Target, an I78 family peptidase inhibitor from Pseudomonas (possibly one domain of it): MTITIQPHYTDNEIVEMISDVIGLPYTDALREDVEARTLRIVRPDGPGHITTKDLRPERINLIVDDLQVIVDIKFY

Starting binder, a 121-residue nanobody: QVQLVESGGGLVQPGGSLRLSCAASGISIRGKNLGWYRQAPGKQRELVARSLKDGTTAYADSVKGRFTISRDNDKSTVYLQMNSLKPEDTAVYYCNILTIDSETKRPEESWGQGTQVTVSS

Structure prediction before any mutation:
């Protein structure tokens, strides 16, 4: 039996790592960068974005406003 | 304690202009995301304009070309120049600042009490 230990960041550690994206325009390039930095699945959520209703506690949601500016980071 | 106070609203005829001001105290607006929202009776509050922390601006389609957001960091004041006003611009206008709590790194929003703009003949 092989046990693999991977770095695991808590939600608060993730927020500290990427809080600098809050206040920036959302882009797909930014999403890909956040995925690479956090090793988590990332999606935008808010006006203009269609998202599923499933809950994934490790998924990063970049919350955008009507002008596509990231205003929050949530996990669901 | 952060406080935001809007001023400059009033009654104006269609085609007129107004300049709204939002004085911020208890915080520097330098490098922050600033916004103007509006809410008409019976409608949801809507985002009108943002001055982003990276120095760019963004506008709702309904106001593009007519409204201009600006800031004076030294006076801690945010402005909204509104030209070519229409009856549908009638609303209470609120300024907003988006900040990051230094300990939690979570976003926080602060809101003013609003200033009434009425566009009527």
């Amino acid at each position: 039996m092989t046990i693999t230990i991977q770095p695991h960041y808590t939600d608060n550690e993730i927020v500290e790592m990427i809080s600098d994206v809050i206040g920036l325009p959302y882009t797909d390039a930014l999403r890909e960068d956040v995925e690479a930095r956090t090793l988590r699945i990332v999606r935008p959520d808010g006006p203009g974005h269609i998202t599923t209703k499933d809950l994934r506690p490790e998924r990063i949601n970049l919350i955008v406003d009507d002008l596509q500016v990231i205003v929050d980071i949530k996990f669901y | 304690q952060v406080q935001l106070v809007e001023s400059g609203g009033g009654l104006v005829q269609p085609g007129g202009s107004l300049r709204l001001s939002c004085a911020a105290s208890g915080i520097s607006i330098r490098g922050k995301n600033l916004g103007w929202y509006r809410q008409a009776p019976g409608k949801q509050r809507e985002l009108v304009a943002r001055s982003l922390k990276d120095g760019t601006t963004a506008y709702a389609d309904s106001v593009k070309g007519r409204f201009t957001i600006s800031r004076d960091n030294d006076k801690s004041t945010v402005y909204l120049q509104m030209n070519s006003l229409k009856p549908e611009d009638t609303a209470v206008y609120y300024c907003n600042i988006l900040t990051i709590d230094s300990e939690t790194k979570r976003p926080e929003e602060s809101w003013g009490q609003g200033t009434q703009v009425t566009v009527s003949s």

Residues are numbered sequentially along each chain, without an antibody numbering scheme. The site on the target comprised a helical stretch (N12, V15, E16, S19, D20), the loop after it (I22 to P25), and a strand-and-loop segment from D65 to D72. The nanobody faced the helix mainly with CDR3 and the loop mainly with CDR1 and CDR2, while CDR2, CDR3 and framework residue L47 met the remaining segment.

All structures and binding outcomes here are computed predictions, with no experimental measurement behind them. Each step mutated the parent, meaning the best design up to that point.

## Step 1: T104P and P107R

With T104P and P107R in CDR3, the predicted grip on the target was about as tight as before. Binder T104 had only grazed target V15, and proline there kept no steady contact. P107 had rested against target I22 and D72, whereas the arginine lay against A36 and L39 and hydrogen-bonded to the A36 backbone. The similar outcome thus described a different binding pose. The parent was retained.

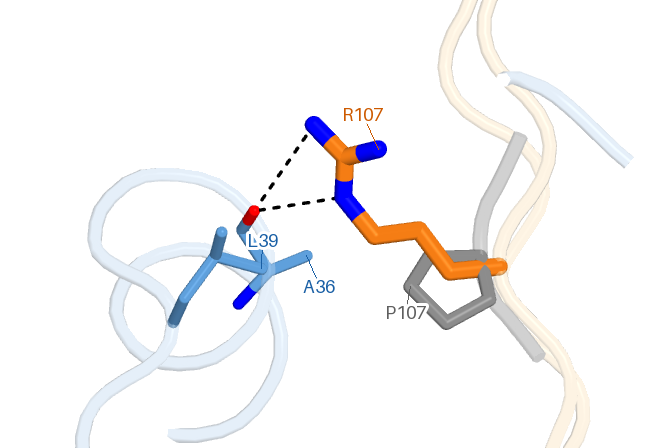
P107R near target A36 and L39, with the old binder laid onto the new pose (old side chain gray, new one orange, target residues blue). Only one of the repeated predictions is pictured each time, with dashes for its possible hydrogen bonds; the text counts only contacts that most of the models share.

## Step 2: K53T

For K53T in CDR2, predicted binding worsened sharply. The lysine had hydrogen-bonded to the backbone of target D20 and I22 and lain along G23 and L24. The variant could not be placed reliably and was dropped. Threonine is probably too short to reach those backbone oxygens, and it lacks the positive charge that suits the end of a helix.

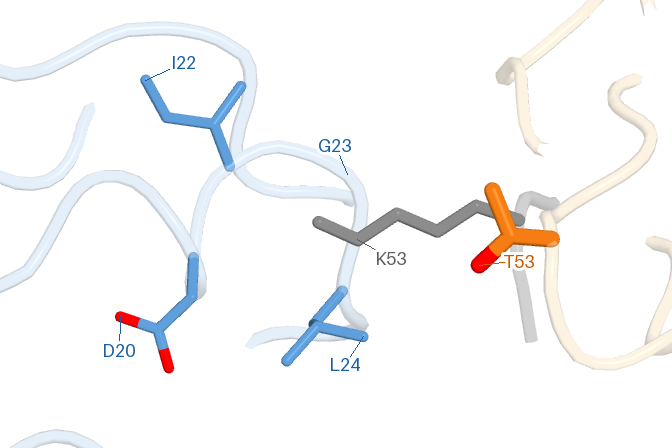
K53T laid onto the parent's pose, with target D20, I22, G23 and L24.

## Step 3: L98F

When L98F was introduced into CDR3, predicted affinity fell steeply. The leucine had made a hydrophobic contact with target V71. Phenylalanine is also nonpolar, but its rigid ring may not fit the same space. No dependable complex emerged, and L98 stayed.

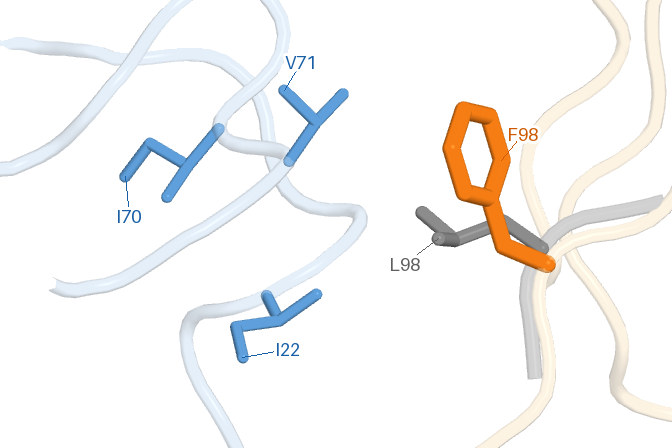
L98F laid onto the parent's pose, with target I22, I70 and V71.

## Step 4: R50P and L52R

Relative to the parent, R50P and L52R in CDR2 made a much poorer predicted binder, with no well-defined pose. R50 had formed a salt bridge with target D65 and lain against L67 and V69, while L52 had covered P25 and V69. Proline cannot make that bridge, and arginine at 52 would bring charge to a nonpolar patch. Either could have been responsible, and neither was kept.

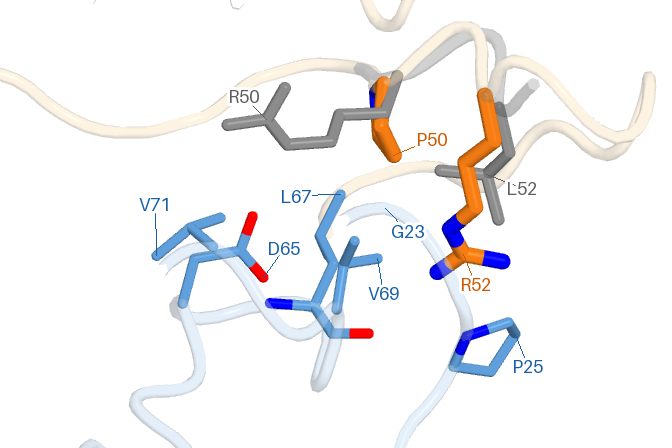
R50P and L52R laid onto the parent's pose, with target G23, P25, D65, L67, V69 and V71.

## Step 5: I100M and R106K

Given I100M and R106K in CDR3, the model expected greatly diminished binding. I100 had touched target I22, and R106 had contacted V15 and hydrogen-bonded to N12 and the I73 backbone. Lysine keeps the charge but lacks arginine's broad hydrogen-bonding group, and methionine is longer and more flexible than isoleucine. The variant's placement was uncertain and the two effects could not be separated. The parent stood.

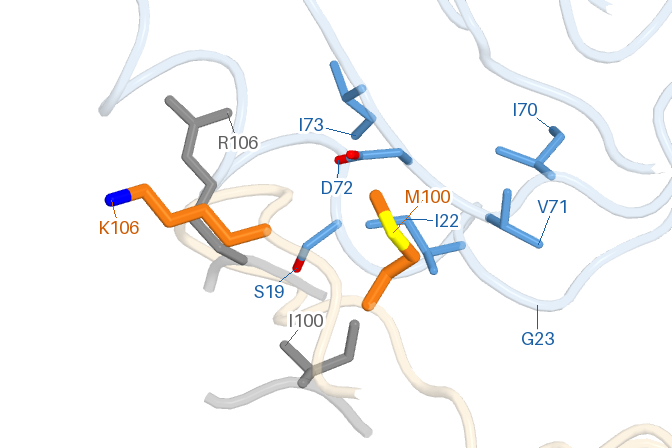
I100M and R106K laid onto the parent's pose, with target S19, I22, G23 and I70 to I73.

## Step 6: K105F

The K105F variant's predicted grip was tighter than before. The CDR3 lysine had lain against target E16 without forming a salt bridge. Phenylalanine kept that contact and extended it to S19, while binder L98 gained a contact with target I22. A flat ring probably covered this face of the helix better than a flexible, charged chain. This variant became the parent.

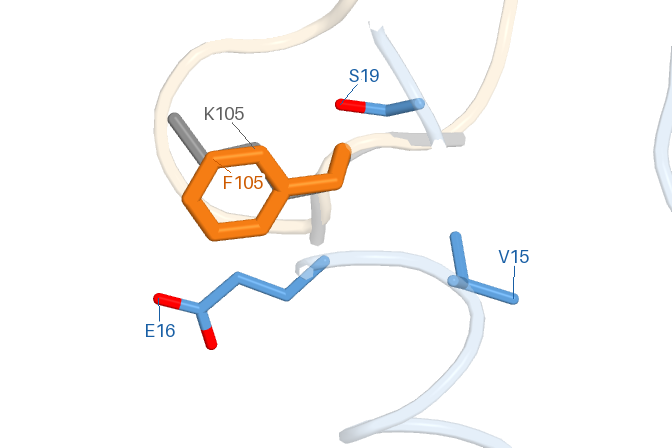
K105F with target V15, E16 and S19.

## Step 7: T56Y and A58I

With T56Y and A58I in CDR2, predicted binding worsened greatly. T56 had only brushed target P25, and A58 had sat against L67. Both replacements added bulk and may have crowded the interface, but the variant had no reliable pose in which to check this. Both were discarded.

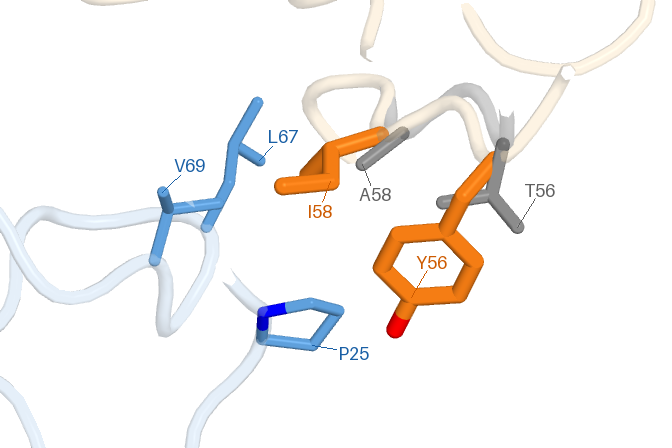
T56Y and A58I laid onto the parent's pose, with target P25, L67 and V69.

## Step 8: A58F

When A58F was introduced alone, predicted affinity dropped sharply and the complex was poorly defined. Although target L67 is hydrophobic, alanine's methyl group already reached it, which probably left little room for a ring. A58 was retained.

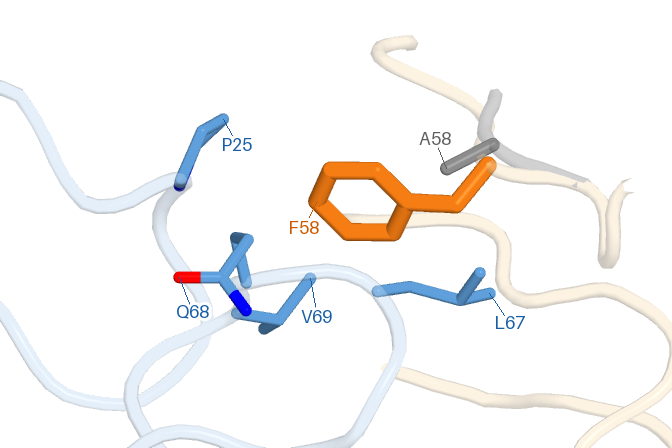
A58F laid onto the parent's pose, with target P25, L67, Q68 and V69.

## Step 9: P107R

Relative to the parent, P107R alone gave a far poorer predicted binder and was not kept. Proline's contacts with target I22 and D72 gave way to no dependable arrangement, despite the opposite charges of arginine and D72. The alternative pose of step 1 was not reliably recovered, although that variant had also carried T104P and lacked K105F.

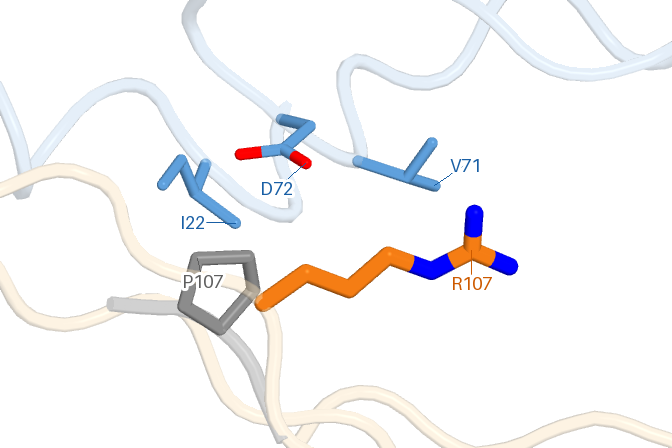
P107R laid onto the parent's pose, with target I22, V71 and D72.

## Step 10: P107I

Given P107I, the model expected severely diminished binding and could not settle on a pose. Isoleucine offered a nonpolar surface to target I22, so hydrophobicity alone was apparently insufficient. Proline may hold CDR3 in the shape needed at this site, consistent with neither arginine variant having reliably kept the original pose. P107 stayed.

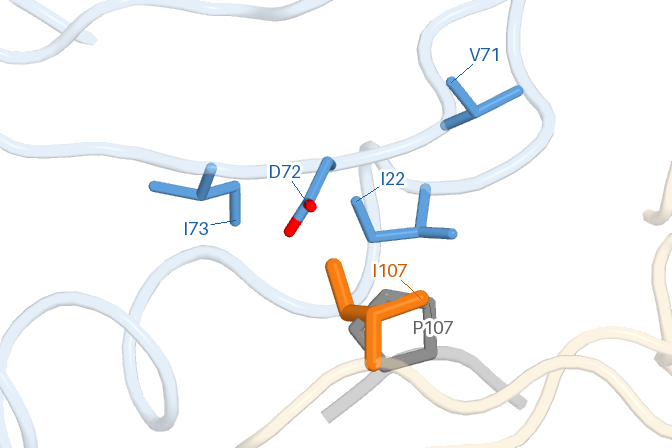
P107I with target I22, V71, D72 and I73.

## Step 11: L98G

The L98G variant's predicted grip was far looser than before, and its position on the target was unresolved. In this parent, L98 touched both I22 and V71 of the target. Glycine removed the side chain, probably leaving a gap and making the base of CDR3 more flexible. The mutation was dropped.

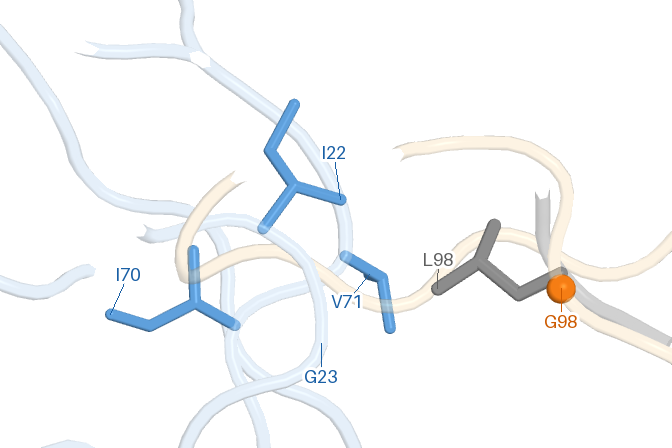
L98G laid onto the parent's pose, with target I22, G23, I70 and V71.

## Step 12: L98W

For L98W, predicted binding worsened markedly, with no trustworthy complex. Tryptophan was probably too large for the space beside target I22 and V71. Together with the phenylalanine and glycine results, this suggested a need for a medium-sized aliphatic side chain. Leucine remained.

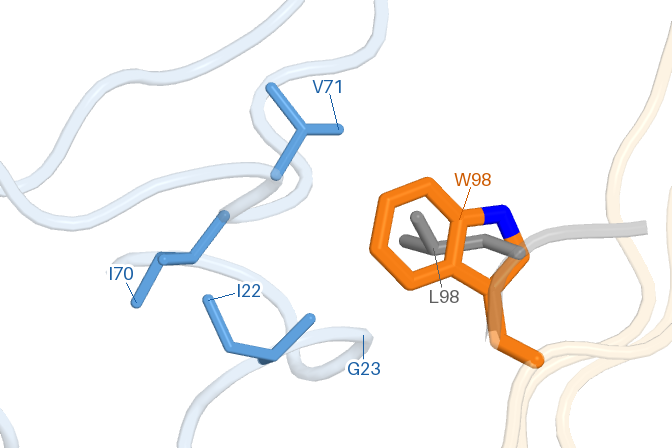
L98W with target I22, G23, I70 and V71.

## Step 13: D54P

When D54P was introduced into CDR2, predicted affinity fell steeply. The aspartate had rested against target L24, and the variant could not be docked with confidence. Proline restricts the backbone and removes its amide hydrogen, which may have distorted the turn carrying neighbouring binder K53. The parent was unchanged.

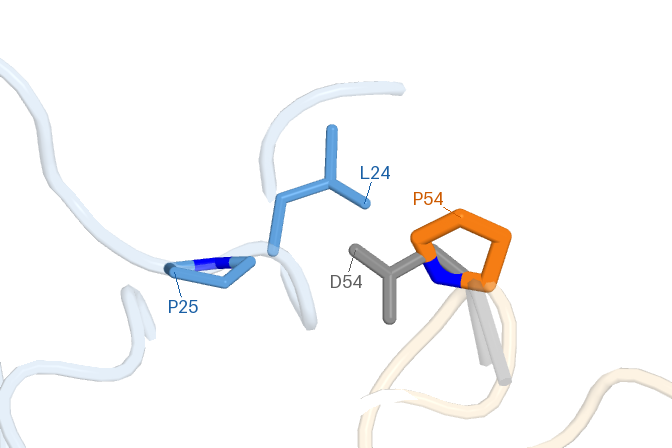
D54P laid onto the parent's pose, with target L24 and P25.

## Step 14: D54T

Relative to the parent, D54T made a roughly equivalent predicted binder. Threonine only skimmed target L24, while binder F105 gained a contact with target V15. The charge at 54 therefore seemed dispensable, which pointed to backbone geometry as the difficulty with proline. With no clear gain, D54 was retained.

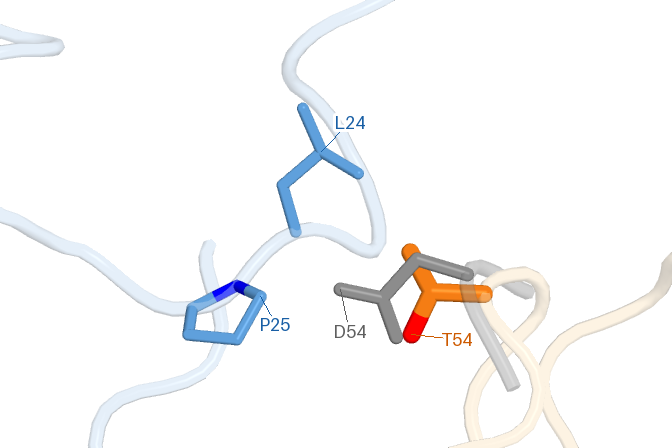
D54T with target L24 and P25.

## Step 15: A58S and F105G

Given A58S and F105G, the model expected much weaker binding, in a shifted pose. Position 58 left target L67 and only grazed T10, while position 105 left E16 and S19 and merely brushed M17 and R37. Binder L47 also lost its contact with target D65, and R50 its contacts with L67 and V69. Losing the ring and making position 58 polar could each have contributed. Neither mutation was kept.

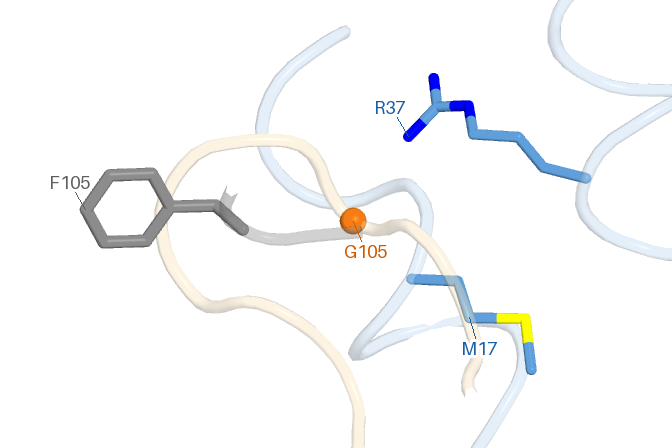
F105G near target M17 and R37, with the old binder laid onto the new pose.

## Step 16: L52F and D54E

With L52F and D54E in CDR2, the predicted grip was much looser than before. L52 had lain on target P25 and V69, and D54 on L24. Both replacements kept the general chemistry but were larger, so crowding was plausible. No clear pose emerged, neither mutation was isolated, and the parent stood.

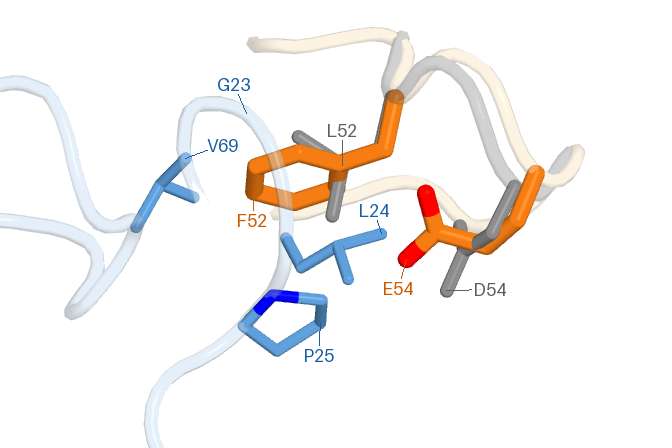
L52F and D54E laid onto the parent's pose, with target G23, L24, P25 and V69.

## Step 17: S28T and I100V

For S28T in CDR1 and I100V in CDR3, predicted binding improved. Position 28 had no steady contact with the target before or after, and valine at 100 touched target I22 just as isoleucine had. The contacts did not explain the gain, and neither mutation could be credited alone. Both were carried forward.

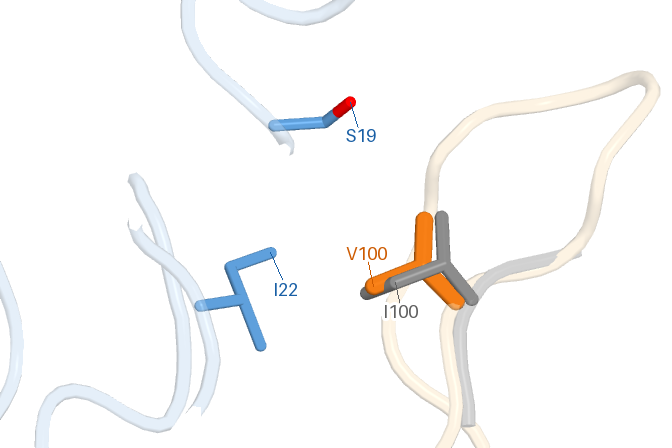
I100V with target S19 and I22.

## Step 18: N33L

When N33L was introduced into CDR1, predicted affinity rose. Asparagine had touched target G23 and hydrogen-bonded to its backbone. Leucine gave up that bond but kept the contact and also reached V69. Binder L52 gained a contact with target L24, and K53 with I22, while R50 lost V69, and L98 and P107 both lost I22. Nonpolar packing between G23 and V69 apparently outweighed these losses, and the mutation was kept.

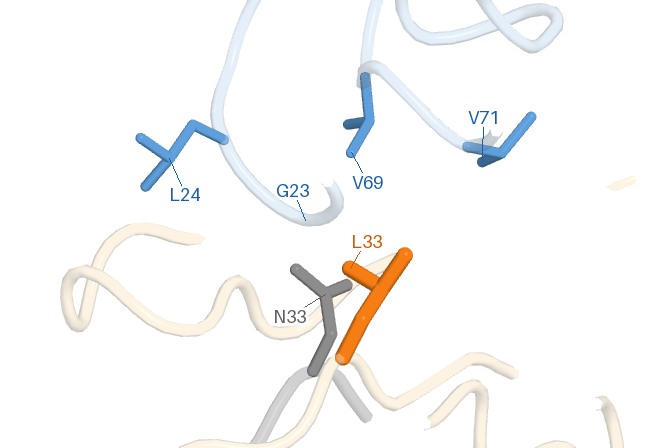
N33L with target G23, L24, V69 and V71.

## The final design

The best design overall carried S28T, N33L, I100V and K105F. It was predicted to bind far better than the starting nanobody, and its interface was modelled with confidence.

Final sequence: QVQLVESGGGLVQPGGSLRLSCAASGITIRGKLLGWYRQAPGKQRELVARSLKDGTTAYADSVKGRFTISRDNDKSTVYLQMNSLKPEDTAVYYCNILTVDSETFRPEESWGQGTQVTVSS

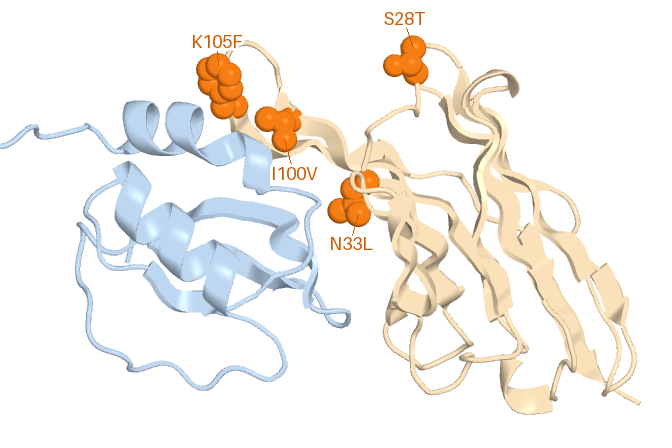
The whole final complex, with the target pale blue, the binder pale orange and the side chains that differ from the start as orange spheres.

## What the predictions favor

The predictions favored closely fitted nonpolar side chains over the target's loop and strands: binder L33 on G23 and V69, L52 on L24, P25 and V69, A58 on L67, L98 on V71, and V100 on I22. On the target helix they favored an aromatic ring at binder position 105, covering V15, E16 and S19.

Long, basic binder side chains supplied the polar contacts. K53 hydrogen-bonded to the target backbone at D20 and I22, R50 paired with D65, and R106 hydrogen-bonded to N12. Only K53 was mutated alone, so the case for the two arginines was less direct. Proline was favored at 107, beside target D72, while position 54 accepted either aspartate or threonine.

The predictions argued against shortening K53 to threonine, placing a ring at 58 or 98, emptying position 98, putting proline at 54, or replacing P107 on its own. Paired mutations cast less certain doubt on charge or extra bulk at 52 and on glycine at 105.